Designing a nanobody against an RNA 2',3'-cyclic phosphodiesterase

The target is RNA 2',3'-cyclic phosphodiesterase from an unclassified Marinobacter: MRLFIGLALPAEIKQQVLATQHRCSGARWQNANQLHLTLNFIGQVAEDQAPALCNLVSDFSFTPFSLQLAGAGRFGSHALWLGVVPEEPVIQLYLALRHRLEAQGWPTERRRFRPHITVARLGRDSDCSHYLEVQREFRSVLFGVHQVALFASTQGPQGSQYEVIARSEEPMPPF

The starting nanobody, numbered sequentially along its chain: QVQLVESGGGLVQPGRSLRLSCAASGYNLGNDPVAWYRQAPGKQRELVASIFNFGYITYADSVKGRFTISRDNGKNTVYLQMNSLKPEDTAVYYCNVELYDYWGQGTQVTVSS

The two are predicted to dock like this:
Amino acid sequence: MRLFIGLALPAEIKQQVLATQHRCSGARWQNANQLHLTLNFIGQVAEDQAPALCNLVSDFSFTPFSLQLAGAGRFGSHALWLGVVPEEPVIQLYLALRHRLEAQGWPTERRRFRPHITVARLGRDSDCSHYLEVQREFRSVLFGVHQVALFASTQGPQGSQYEVIARSEEPMPPF
Amino acid sequence: QVQLVESGGGLVQPGRSLRLSCAASGYNLGNDPVAWYRQAPGKQRELVASIFNFGYITYADSVKGRFTISRDNGKNTVYLQMNSLKPEDTAVYYCNVELYDYWGQGTQVTVSS
């Protein structure tokens, strides 16, 4: 199983992201089910090891915070993305989960973590200069971050498809 | 300049306790994530414990129940209380501010009869 830990986005936020998509030629836009924020990539995991990672994520809890999508950028010729503000709480989630993975003996990478939402895959002939200019000031409405999720990635007809196979603990029941 | 200074290491017998301190200067730790790592001779550096602003604390399995990480913001210091020390805990212990990758120079802990 190909696994990663990340944030699922609220439907309202996904709709705001999708509304930005009509200004970039040559981009392969992500659909609503593909939109997410990756925290920790894990990679290929044997099926008999997946329950340990499900438990690692399910037993995790944190104080909820507010987040806003903000601004646009690109990673070379690979990806077009939207950023987030504030970044610090997201970076702290990444670090806490990386430490949790390390403490249980999972291999981790100490790469620079840059919180982002991939909105399109790019090809060599993609021209996204208008998107980047227009969406430099993009801001979503504020939304709450209450859970992290363990995602399983599979290949489908329209690229990668993601399924949530575990979620972190909710901080409090409704009453 | 930012400095992290570890102290409290030494030579102790198995079963005894030590308390390590990581004091910061030129930087206010506040509630920023702070971690203790250790490196034994011939081994890779490994995570021992970490503490985050939202109260999340992680311990390596090898130290759970014996070590306690804590923070005193009034003294700009993070502590590692190490109880029931074993020869396997022998290492140089480093503190780290993860957000900016600041490291101290380390303090030696030797557990030996």

All structures and binding outcomes here are computed predictions, not measurements.

Q: What does D32L+Y56T do to the starting design?

A: Predicted affinity is higher. In CDR1, D32 sits near the target's E88, so an uncharged leucine plausibly relieves repulsion. In CDR2, Y56 lies against target F60 and A96 and hydrogen-bonds to R100. The smaller threonine bonds to the target's S61 backbone instead, while binder T58 picks up R100. Either mutation could be responsible, and both enter the running best.

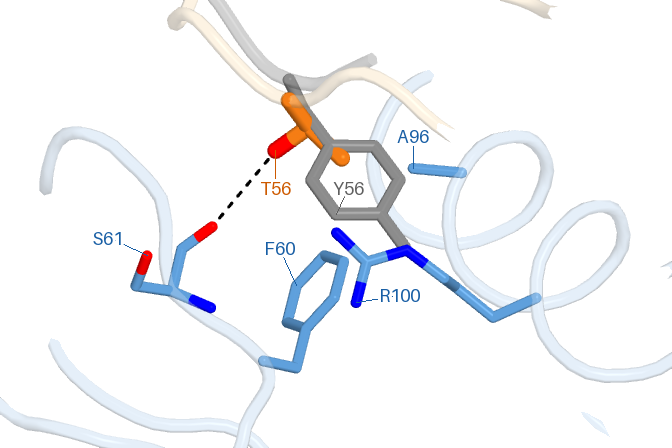
Y56T beside target F60, S61, A96 and R100, with the old side chain gray, the new one orange and target residues blue. These views use one predicted model apiece and draw its polar contacts as dashes; the text goes by what most predictions agree on, which may be fewer bonds.

Q: How does P33L+L99I fare?

A: The modelled interface improves greatly. In CDR1, P33 rests on target Q92, whereas leucine reaches L95, A96 and H99, probably covering a largely nonpolar stretch of helix better. In CDR3, isoleucine keeps the contacts with target E88 and I91 and adds Q92. Both mutations are carried forward.

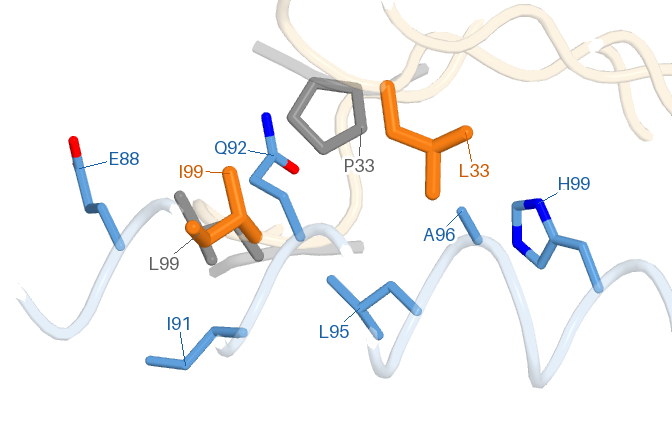
L99I and P33L with target E88, I91, Q92, L95, A96 and H99.

Q: What happens with I99W+Y100W in CDR3?

A: The pair is predicted to be strongly deleterious. Binder I99 fits against target E88, I91 and Q92, and binder Y100 hydrogen-bonds to E88. Two tryptophans may be too bulky here, but the model cannot place the variant reliably, so that is a guess. The running best stands.

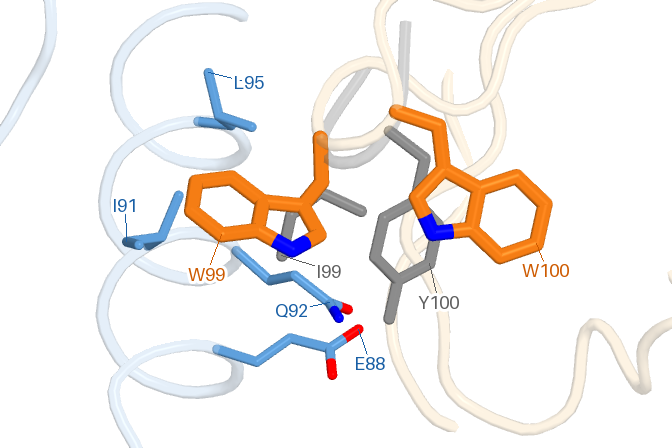
I99W and Y100W with target E88, I91, Q92 and L95.

Q: Where does F52L+G55R+E98A lead?

A: To higher predicted affinity. In CDR2, G55 has no lasting contact, while arginine lays its long side chain against target loop residues S61, F62 and P171. The other mutations shed contacts: L52 keeps only target Q92 of the phenylalanine's broad patch, and A98 in CDR3 keeps L95 but gives up a salt bridge to target R98 and a hydrogen bond to H99. Framework Y37 now bonds to target E102 and R110. These gains may outweigh the losses, and all three mutations join the running best.

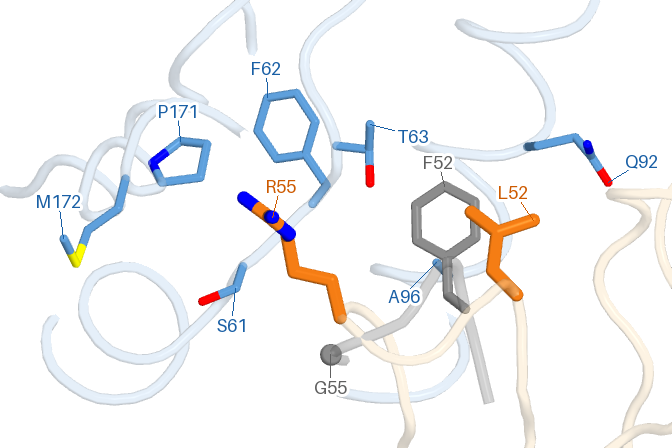
F52L and G55R with target S61, F62, T63, Q92, A96, P171 and M172.

Q: And A35Q+R55D?

A: Predicted affinity is much lower, and no dependable binding mode emerges. A35 in CDR1 only grazes target H99, perhaps leaving little room for glutamine. A short, acidic aspartate is also unlikely to reproduce R55's packing on the target loops. Neither is kept.

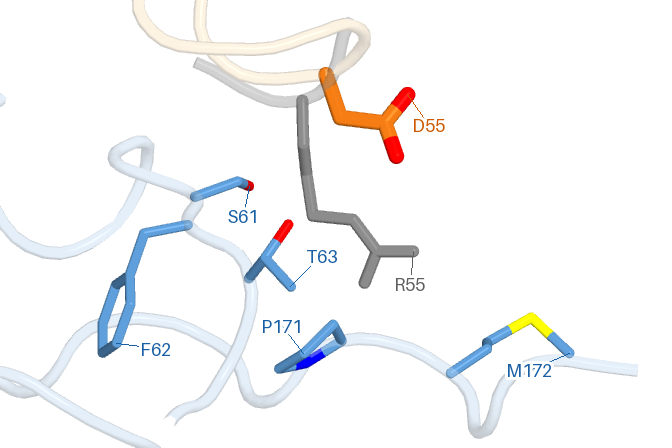
R55D, overlaid on the earlier design's pose, with target S61, F62, T63, P171 and M172.

Q: What is the effect of S50D+Y100H?

A: The modelled interface deteriorates sharply. In CDR2, aspartate retains serine's hydrogen bond to target H99 but not its packing, and enclosing a charge there may be costly. Binder H100 just brushes target E88, where tyrosine by now has no persistent contact. Binder Y37 also trades target E102 and R110 for H99. The running best is unchanged.

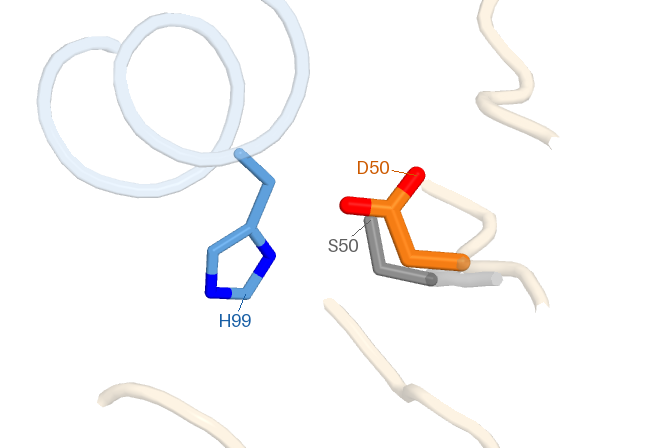
S50D beside target H99.

Q: How do two phenylalanines, L33F+R55F, compare?

A: They are predicted to be highly deleterious. F33 still covers target L95, A96 and H99, but leucine's backbone hydrogen bond to Q92 gives way to packing. F55 finds no stable partner. Binder T56 loses target F60 and S61, and binder I57 loses R100, suggesting that CDR2 has loosened. The pair is dropped.

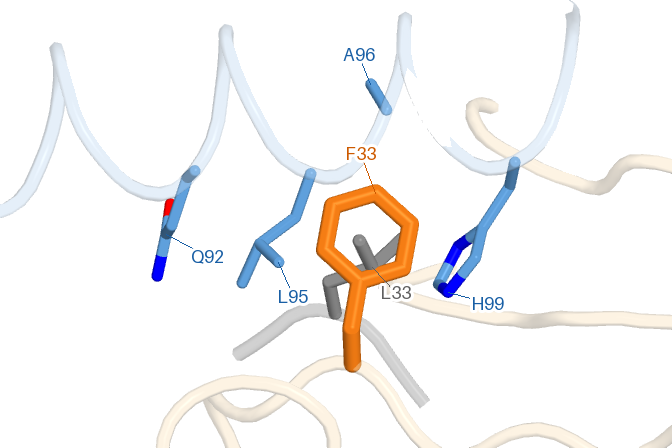
L33F with target Q92, L95, A96 and H99.

Q: What about L33Y+T58V?

A: Predicted affinity is far lower, with no trustworthy placement. Tyrosine may crowd the helix patch that L33 occupies. Valine matches threonine's shape but lacks the hydroxyl, the likely source of T58's hydrogen bond to target R100. Either could matter, and neither is retained.

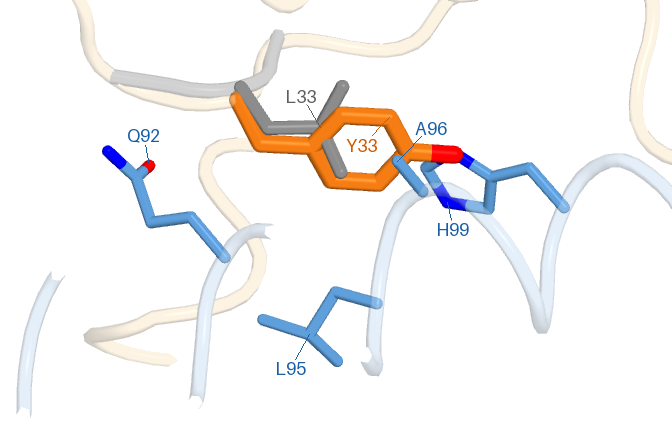
L33Y, overlaid on the earlier design's pose, with target Q92, L95, A96 and H99.

Q: What comes of L32F+A98L?

A: The modelled interface deteriorates. Both larger side chains add contact, F32 with target Q92 and L98 with target H99. However, binder L33 loses H99, and Y37 again swaps E102 and R110 for H99. The added bulk may displace more useful contacts, so the running best stays.

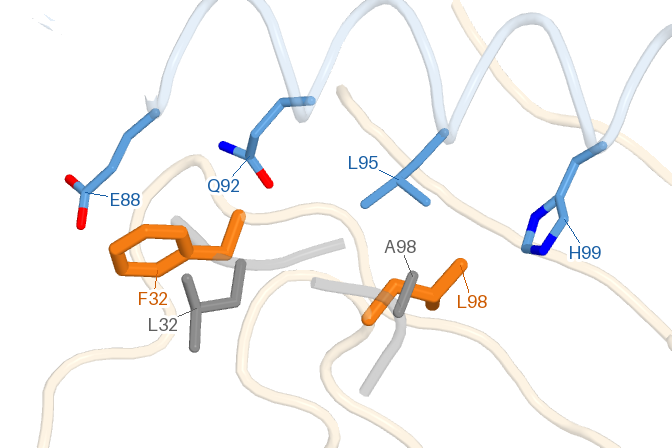
A98L and L32F with target E88, Q92, L95 and H99.

Q: What does I57Y+Y100Q do?

A: It is predicted to be neutral. Binder position 57 bonds to target R100 through its backbone, which tyrosine does just as isoleucine does. Neither tyrosine nor glutamine at binder position 100 holds a lasting contact. Both side chains appear peripheral, and the running best remains.

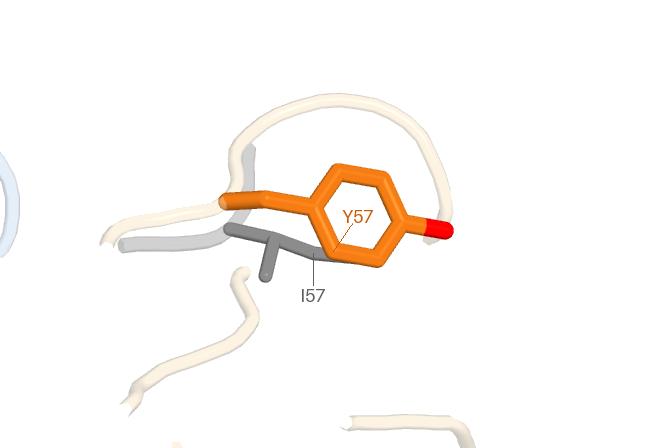
I57Y, with no target residue near enough to be drawn.

Q: How does the binder respond to L33D+N53T+I99S?

A: Predicted affinity is much lower, and the complex cannot be modelled with confidence. Binder L33 and I99 together cover target I91, L95 and A96, which aspartate and serine would probably do poorly. N53 in CDR2 only skims target T63, making it a less obvious suspect. All three are discarded.

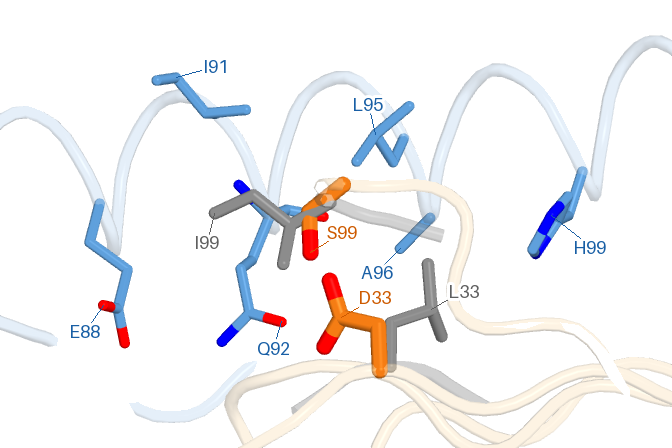
I99S and L33D, overlaid on the earlier design's pose, with target E88, I91, Q92, L95, A96 and H99.

Q: And L33S+T58R+A98V?

A: The combination is predicted to be severely deleterious, again without a reliable binding mode. Serine would shorten L33's reach over the helix, arginine would put a positive charge where T58 bonds to target R100, and valine adds bulk beside target L95. Their effects cannot be separated, and none is kept.

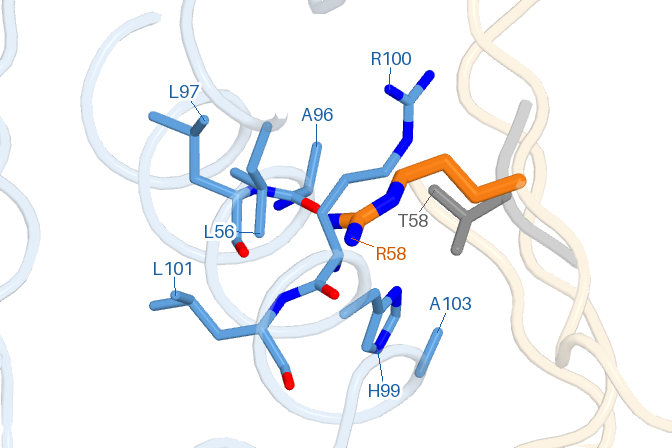
T58R, overlaid on the earlier design's pose, with target L56, A96, L97, H99, R100, L101 and A103.

Q: What follows from N53Q+T56M in CDR2?

A: Lower predicted affinity. Glutamine reaches target T63 and forms hydrogen bonds, and methionine spreads over F60, S61 and F62. But threonine's bond to the S61 backbone disappears, binder R55 loses S61 and F62, and binder Y37 loses R110. Methionine may be competing with arginine for the same loop. The running best holds.

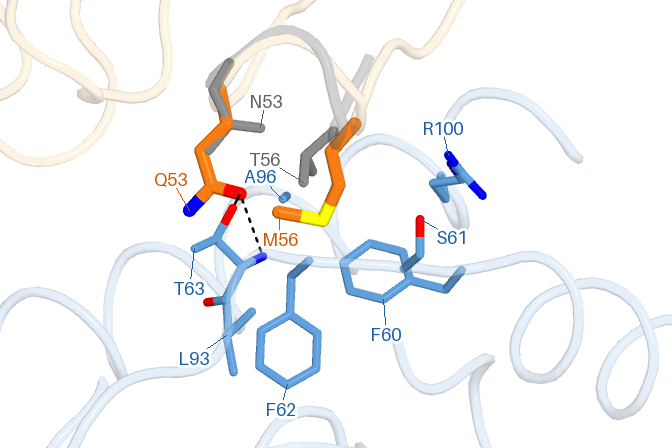
T56M and N53Q with target F60, S61, F62, T63, L93, A96 and R100.

Q: How does N53K+T58Q turn out?

A: The modelled interface deteriorates badly, leaving no convincing placement. Lysine replaces an asparagine that scarcely meets target T63, while glutamine may be too long for T58's position against target H99 and R100. Every replacement of T58 has come with a large predicted loss, though always alongside other mutations. Both are set aside.

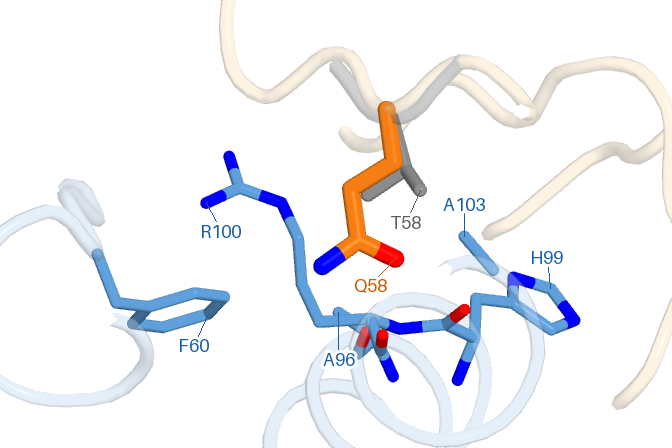
T58Q, overlaid on the earlier design's pose, with target F60, A96, H99, R100 and A103.

Q: What does A35T+I57V+Y59F change?

A: Predicted affinity is lower. T35 presses on target H99, while binder L33 loses both H99 and its backbone bond to Q92, hinting at crowding. V57 no longer makes the backbone bond to target R100, a loss that the side-chain swap does not readily explain. In CDR2, F59 grazes target A103 just as tyrosine does. None is adopted.

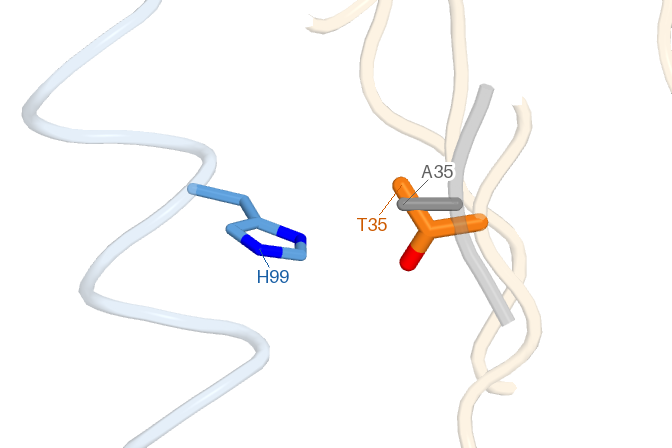
A35T beside target H99.

The best design overall is the running best from round four, carrying D32L+P33L+F52L+G55R+Y56T+E98A+L99I. Its interface is modelled with confidence, and its predicted affinity is far higher than the starting design's.

Its sequence is: QVQLVESGGGLVQPGRSLRLSCAASGYNLGNLLVAWYRQAPGKQRELVASILNFRTITYADSVKGRFTISRDNGKNTVYLQMNSLKPEDTAVYYCNVAIYDYWGQGTQVTVSS

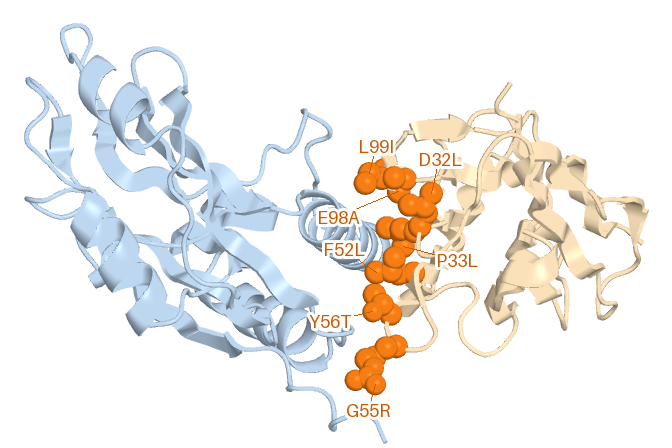
The final complex, with the target pale blue, the binder pale orange and side chains that differ from the start as orange spheres.

What, then, does this target want? Although no mutation is tested alone, the predictions favor medium-sized aliphatic side chains on its helical face: binder L33 over target L95, A96 and H99, and binder I99 over E88, I91 and L95. Binder L47 and S50 meet target H99, L52 meets Q92, and small alanines at binder positions 35 and 98 seem to leave useful room.

Around that core, the predictions favor binder T58 bonding to target R100, T56 bonding to the S61 backbone, a long R55 lying along S61, F62 and P171, and Y37 reaching E102 and R110. Binder positions 31, 33 and 57 add backbone hydrogen bonds, while the side chains at 57 and 100 tolerate some change.

The predictions disfavor combinations that put aromatic or short polar side chains at binder positions 33 and 99, acids at 32, 50 or 55, extra bulk at 35 or 98, or a replacement for T58. A new contact seems worth little if it dislodges those around it.